The starting design is a 63-residue helical minibinder directed at a transglutaminase from Thalassospira.

Starting design: SPEEVFKALIEIFKERGILNRGNVERLKKIFLKILRFFADLSGYSPEDIPELEEEMIEYVERQ

Target: MPLELTRPLWGIIKDIHWQARTGFDYRADIDKYHKQEYWSIPTDKRPEGDCEDFALWCSQNLIKQGIAWQHQAVAYCQTETGGAHLVLMINTDRGVYVLDNRQDSVVGYADLASTYHFIAQSQWGKPMDQAWVRIEDKITPV

Folding the sequences together gives this model.
């Protein structure tokens, strides 16, 4: 069942994505410095190696904020450069939204699918390790 | 089961023509992190994960 997307919940989703983009890297460096490590975000992470950590961190924090794991899935894809990648998806009554460590903001699935090649995702309503489905390779008819 | 999911993902890679050593190793790493994340919910003990990893490695080597 899709999440009923309210303005407060949308704010939470955007905030978690933003925190993961900046605060995840900030938290990794906070043991020694306040605010001084904000500029080092790209150097602390492997681009492809960190995508699953980003996605799962977002998932955990969304659950803490009341967006249940049943509304969430991870998707395996290839980026526009062909690199292997994983993103978090939220199924809402206003569409599927994607939290991606390569994007500056939360984006719509349809927008991202025009440049990424989505291959498979965990099944909505199931734990991410228990059931996955293919994402069809076909172009959706208009 | 998690093992069945991993095997199914390998089959999808075959169908899509993207089965290669790099992609499979990446998938294995990703899936192990997912297993650890969902262990309590899925009924697996964290202690079972190394055994599952060995099974995944053996399956990969047969491909």

Binder helix 1 lies against the target's Y76 and its loop from Q130 to R134. Helix 2 pairs R26 and K33 with an acidic patch around target E52, then sets I34, F37, F38 and L41 on a largely nonpolar surface that includes target L56, W69 and M128. All structures and binding effects here are computed predictions, not experimental measurements. Each mutant is compared with the current lead, initially the starting design.

## Mutant 1

Together, I18Y, R26T and L41I are predicted to be harmful. Y18 gains a hydrogen bond to target Q78, and I41 keeps the leucine's partners. T26, however, gives up the arginine's salt bridge to target E52 and hydrogen bond to the E48 backbone, which may outweigh the gain.

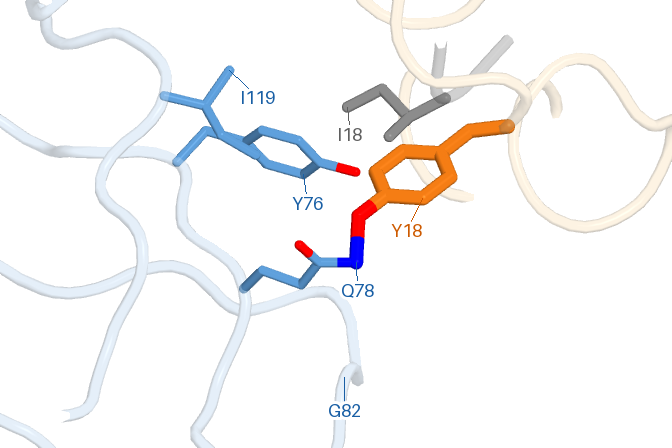
I18Y near target Q78 and I119, with the old side chain gray, the new one orange and target residues blue. Here and below, any dashes link polar atoms that lie close in one sampled model; the text counts only contacts that most of the models share.

## Mutant 2

The prediction for A39P with D40R is harmful. Neither position holds a steady contact before or after, but neighboring F37 and F38 lose their packing against target S59 and P127, respectively. Proline lacks a backbone hydrogen-bond donor and may distort helix 2.

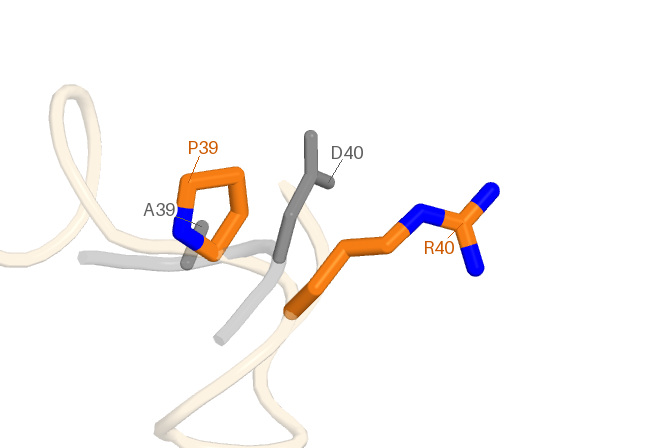
A39P and D40R, with no target residue near enough to draw.

## Mutant 3

R16Q with L27Y is predicted to be very harmful. In the current lead, R16 hydrogen-bonds to target H117 and the I135 backbone, while L27 only grazes target Y76. The mutant cannot be placed reliably on the target, so its contacts offer no explanation.

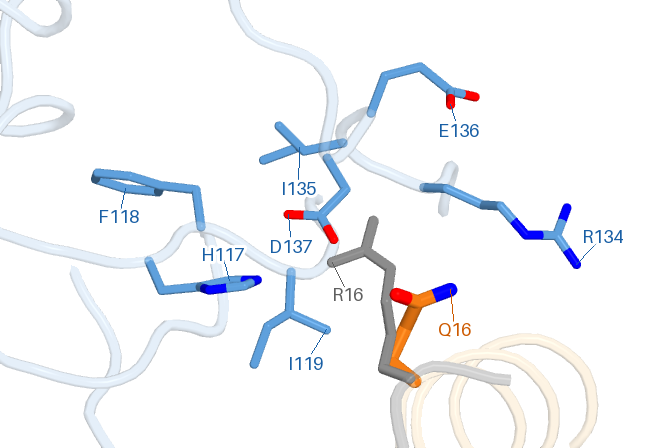
R16Q overlaid on the earlier pose, near target H117, I135 and D137.

## Mutant 4

Combining N23D and F38Y is expected to be harmful. Position 23 stays peripheral. Y38 hydrogen-bonds to target S59 and packs against L56 and M128, but leaves the phenylalanine's partners W69 and P127. Satisfying the hydroxyl may pull the ring from a better nonpolar seat.

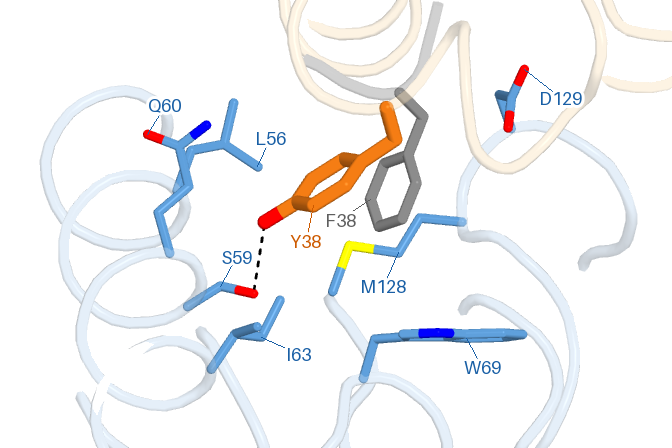
F38Y among target L56, S59, W69 and M128.

## Mutant 5

F31N and F38L are predicted to be severely harmful as a pair. They remove one ring from target D129 and another from target W69, P127 and M128. Lost packing is a plausible cause, although the mutant yields no trustworthy bound arrangement to inspect.

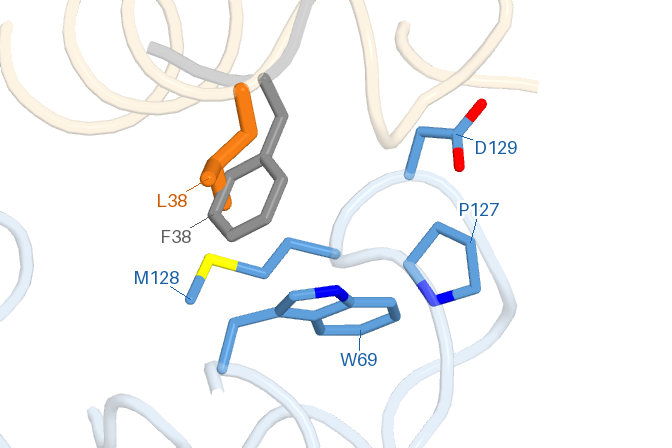
F38L beside target W69, P127 and M128.

## Mutant 6

For F13Y with E15D, the predicted effect is very harmful. The shorter D15 preserves the salt bridge to target R134, while the ring at position 13 trades target Y76 for I119. The site beside Y76 may accommodate a hydroxyl poorly, but neither mutation is tested alone.

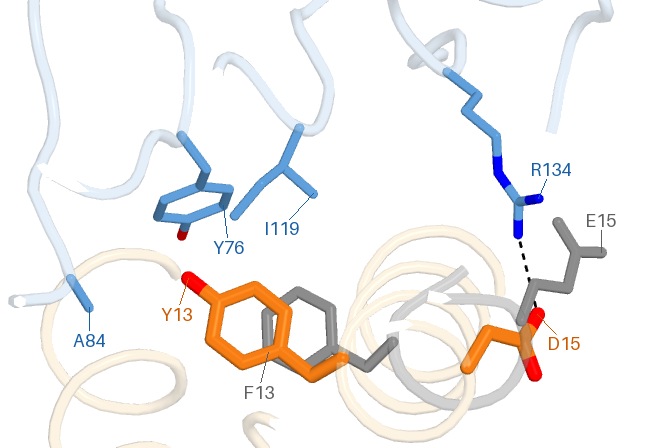
F13Y and E15D with target Y76, I119 and R134.

## Mutant 7

A8F with F37Y is predicted to be helpful, and this mutant becomes the current lead. Where alanine has no steady contact, F8 reaches target W132, V133 and R134. Y37 retains the ring's packing on target L56, S59 and Q60 and adds hydrogen bonds to S59 and the Q60 backbone. Unlike Y38, this tyrosine finds polar partners without surrendering old contacts. Either mutation, or both, could supply the benefit.

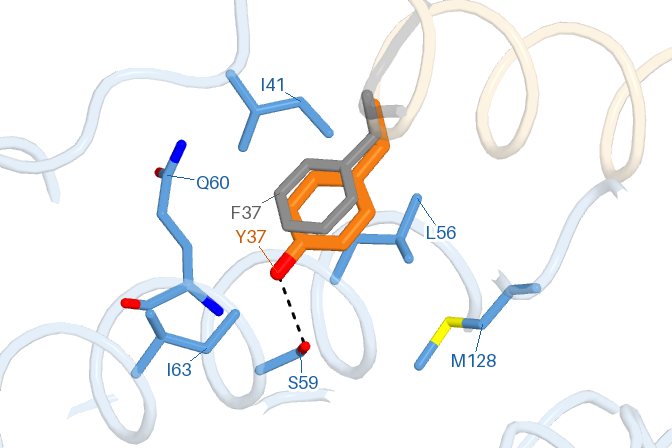
F37Y beside target L56, S59 and Q60.

## Mutant 8

R16K, I18V and L41E have a harmful predicted effect. In the current lead, R16 is modelled in a salt bridge with target D137; K16 merely brushes target I119. V18 loses an already faint contact. E41 keeps target W69 but loses P127, and a charge is probably costly on this nonpolar patch.

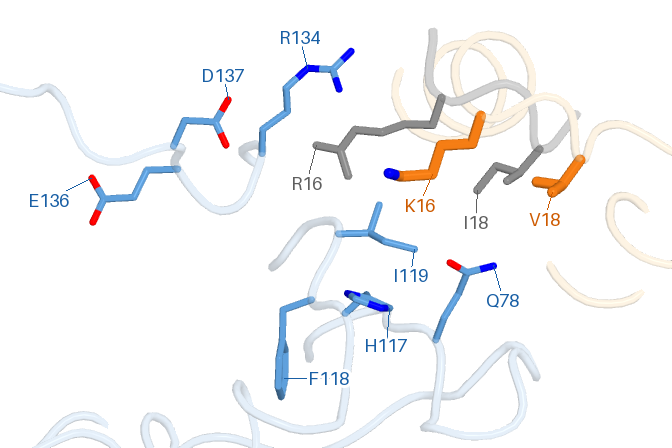
R16K and I18V near target Q78, I119 and D137.

## Mutant 9

R16F together with R36K is predicted to be strongly harmful. Position 36 remains off the interface. F16 rests on target H117 and I119 but cannot replace the salt bridge to D137. Along with the glutamine and lysine variants, this suggests that arginine's reach and multiple hydrogen-bond donors matter here.

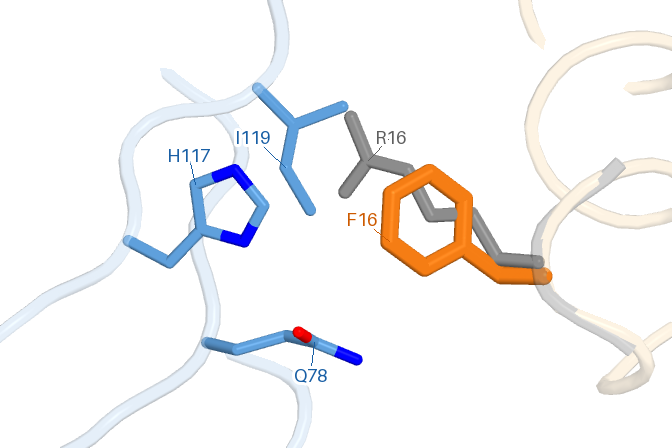
R16F near target Q78, H117 and I119, with the old binder overlaid on the new pose.

## Mutant 10

Introducing F13W and Y37L is expected to be harmful. The larger W13 still meets only target Y76. L37 keeps target L56 and Q60 as packing partners but cannot form the tyrosine's hydrogen bonds, a likely source of the setback. Binder K33 also stops packing against target E52.

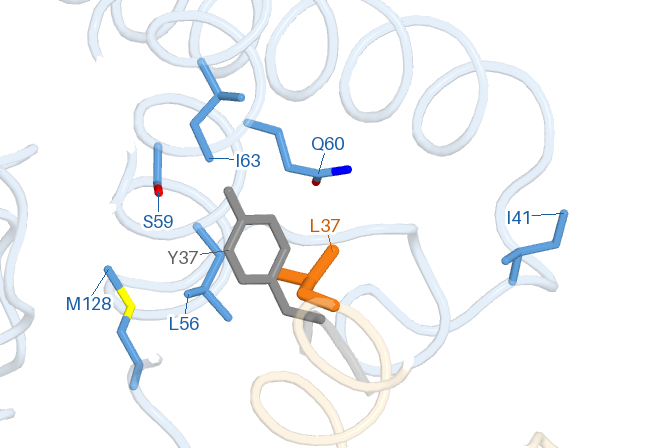
Y37L beside target L56, S59 and Q60.

## Mutant 11

The pair F8Y and I12A is predicted to be harmful. Y8 keeps target R134 but exchanges W132 and V133 for I119, while A12 loses the isoleucine's contact with R134. The binder shifts, and its V5 and L9 lose contacts along the same target loop. The original nonpolar pair may hold helix 1 in register.

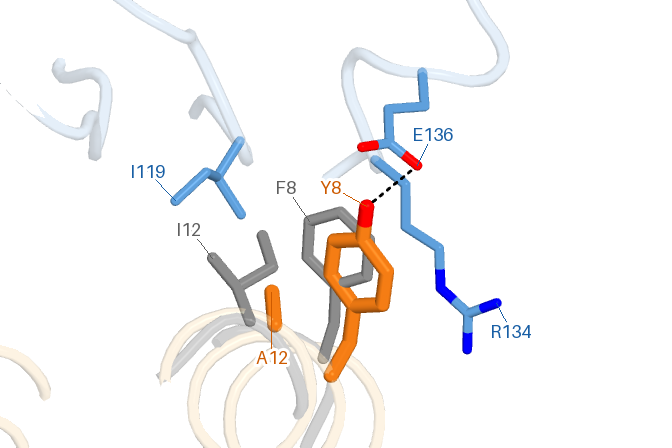
F8Y and I12A near target I119 and R134, with the old binder overlaid on the new pose.

## Mutant 12

The prediction for V5T with F13L is helpful, and both join the current lead. Threonine resembles valine in shape, so T5 can stay against target Q130 and W132 while hydrogen-bonding to the A131 backbone. L13 maintains contact with target Y76 using less bulk. Elsewhere, binder I34 gains target L86 and W132, although binder S42 loses its hydrogen bonds to the target. The new backbone bond and adjusted packing may both contribute.

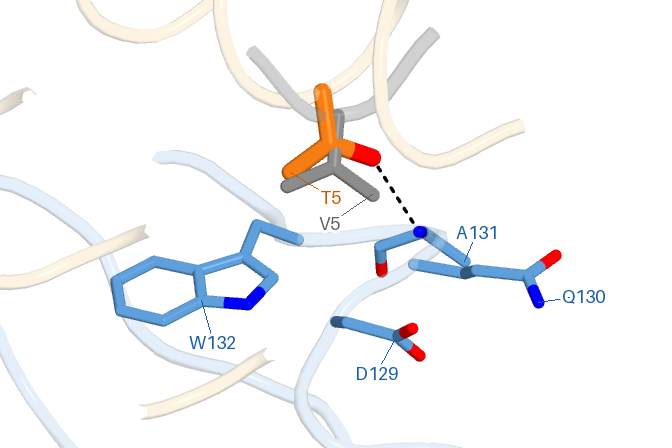
V5T against the target loop from D129 to W132.

## Mutant 13

L13V plus I30K is predicted to be very harmful. V13 no longer reaches target Y76, suggesting a limit to how short this side chain can be. K30 gains a salt bridge to target E52 but loses L86. The added charge pair apparently does not repay the missing packing.

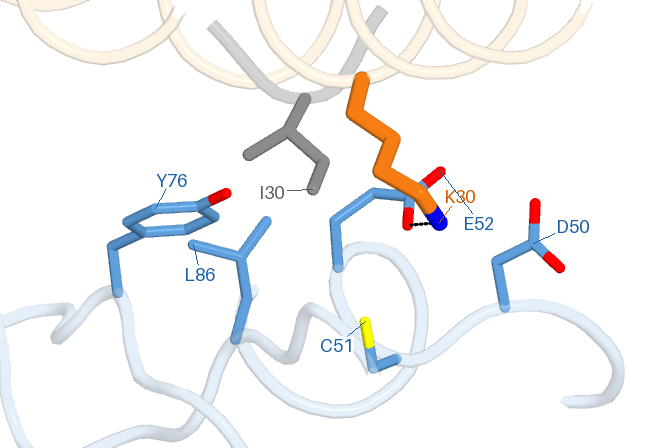
I30K near target E52, Y76 and L86.

## Mutant 14

With F31Y and L41G, the expected effect is severely harmful. Y31 stays on target D129 and adds a hydrogen bond to its backbone. G41, however, abandons the leucine's current partners, target I63 and W69, and binder Y37 loses its hydrogen bond to target S59. Glycine may both uncover the patch and loosen the helix.

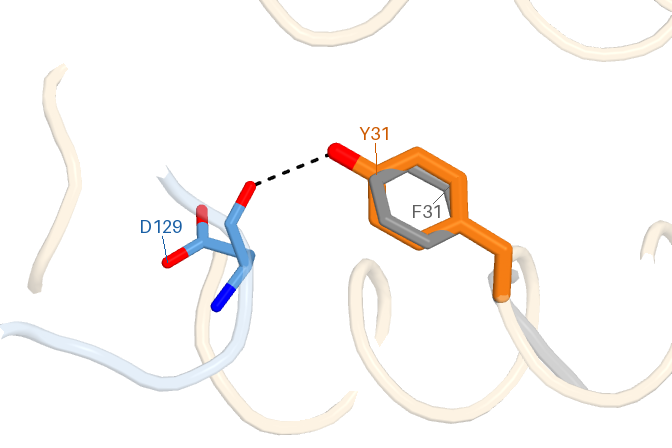
F31Y beside target D129.

## Mutant 15

I12K and K33R are jointly predicted to be very harmful. K12 replaces packing against target R134 with a nearby positive charge, which probably repels it. R33 keeps a salt bridge to target D53, whereas the current lead's lysine also pairs with D50 and E52. Conserving charge need not conserve a network.

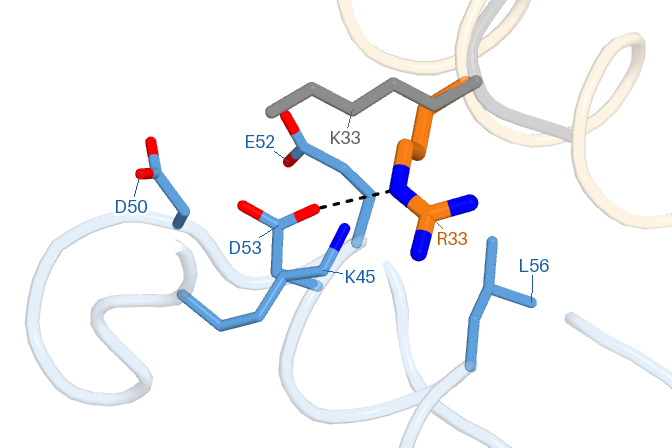
K33R among target D50, E52, D53 and L56.

## Mutant 16

Together, I30Q, L35V and E55M are predicted to be helpful, and all pass into the current lead. Q30 hydrogen-bonds to target E52 while preserving the isoleucine's packing on E52 and L86, the latter a contact that K30 forfeits. V35 still rests on target D129, and position 55 in helix 3 stays off the interface. Q30 offers the clearest rationale, but its effect is not isolated, and some contacts disappear, including binder K29's salt bridge to target D50.

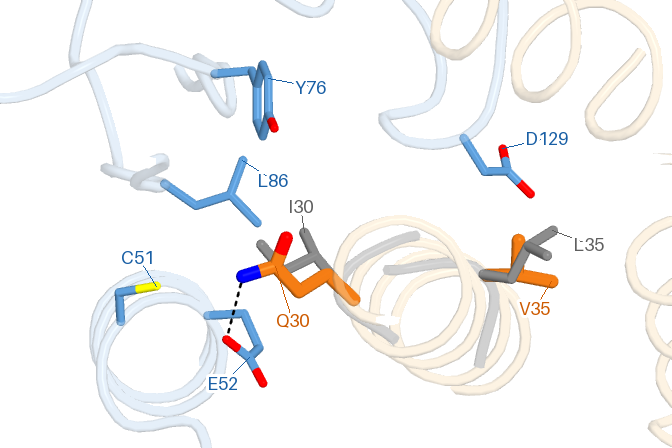
I30Q and L35V with target E52, L86 and D129.

## Mutant 17

A39P with E54R is predicted to be strongly harmful. Neither site engages the target steadily in either design, yet binder Y37, F38 and L41 lose packing on target S59, P127 and I63, respectively. The resemblance to mutant 2 suggests that proline disturbs this end of helix 2.

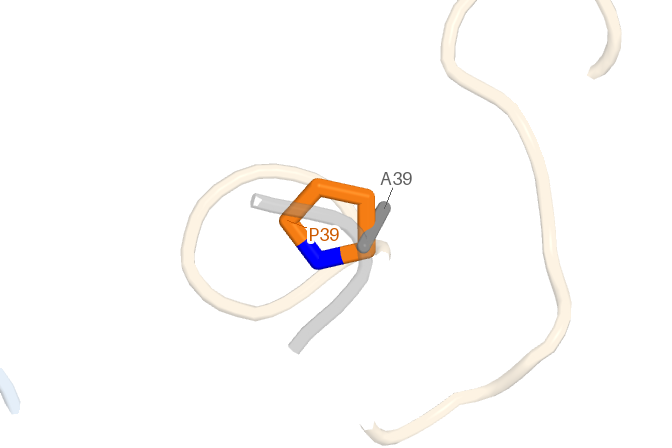
A39P, with no target residue close enough to show.

## What the target favors

The best design is mutant 16, which carries V5T, A8F, F13L, I30Q, L35V, F37Y and E55M and is predicted to be far better than the start.

Final design: SPEETFKFLIEILKERGILNRGNVERLKKQFLKIVRYFADLSGYSPEDIPELEEMMIEYVERQ

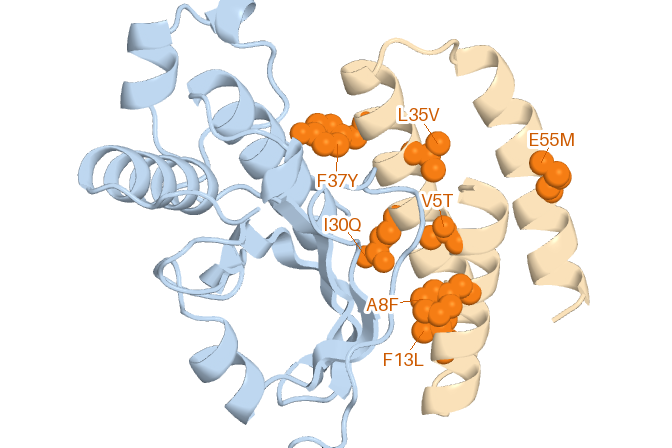
The final complex, with the target pale blue, the binder pale orange and side chains that differ from the start as orange spheres.

Because the mutations come in groups, preferences at single positions are inferences. On binder helix 1, the predictions favor a small hydrogen-bonding T5 and nonpolar F8, L9 and I12 along the target loop around W132 and R134. They also favor a medium-sized L13 that reaches target Y76, and arginine at position 16.

On helix 2, they favor Q30 and K33 at the acidic patch around target E52, and Y37 bonding to target S59 and Q60. Nonpolar I34, F38 and L41 cover the surface around target W69 and M128. The predictions argue against proline or glycine in this helix, positive charge beside target R134, and new polar contacts bought at the cost of existing packing.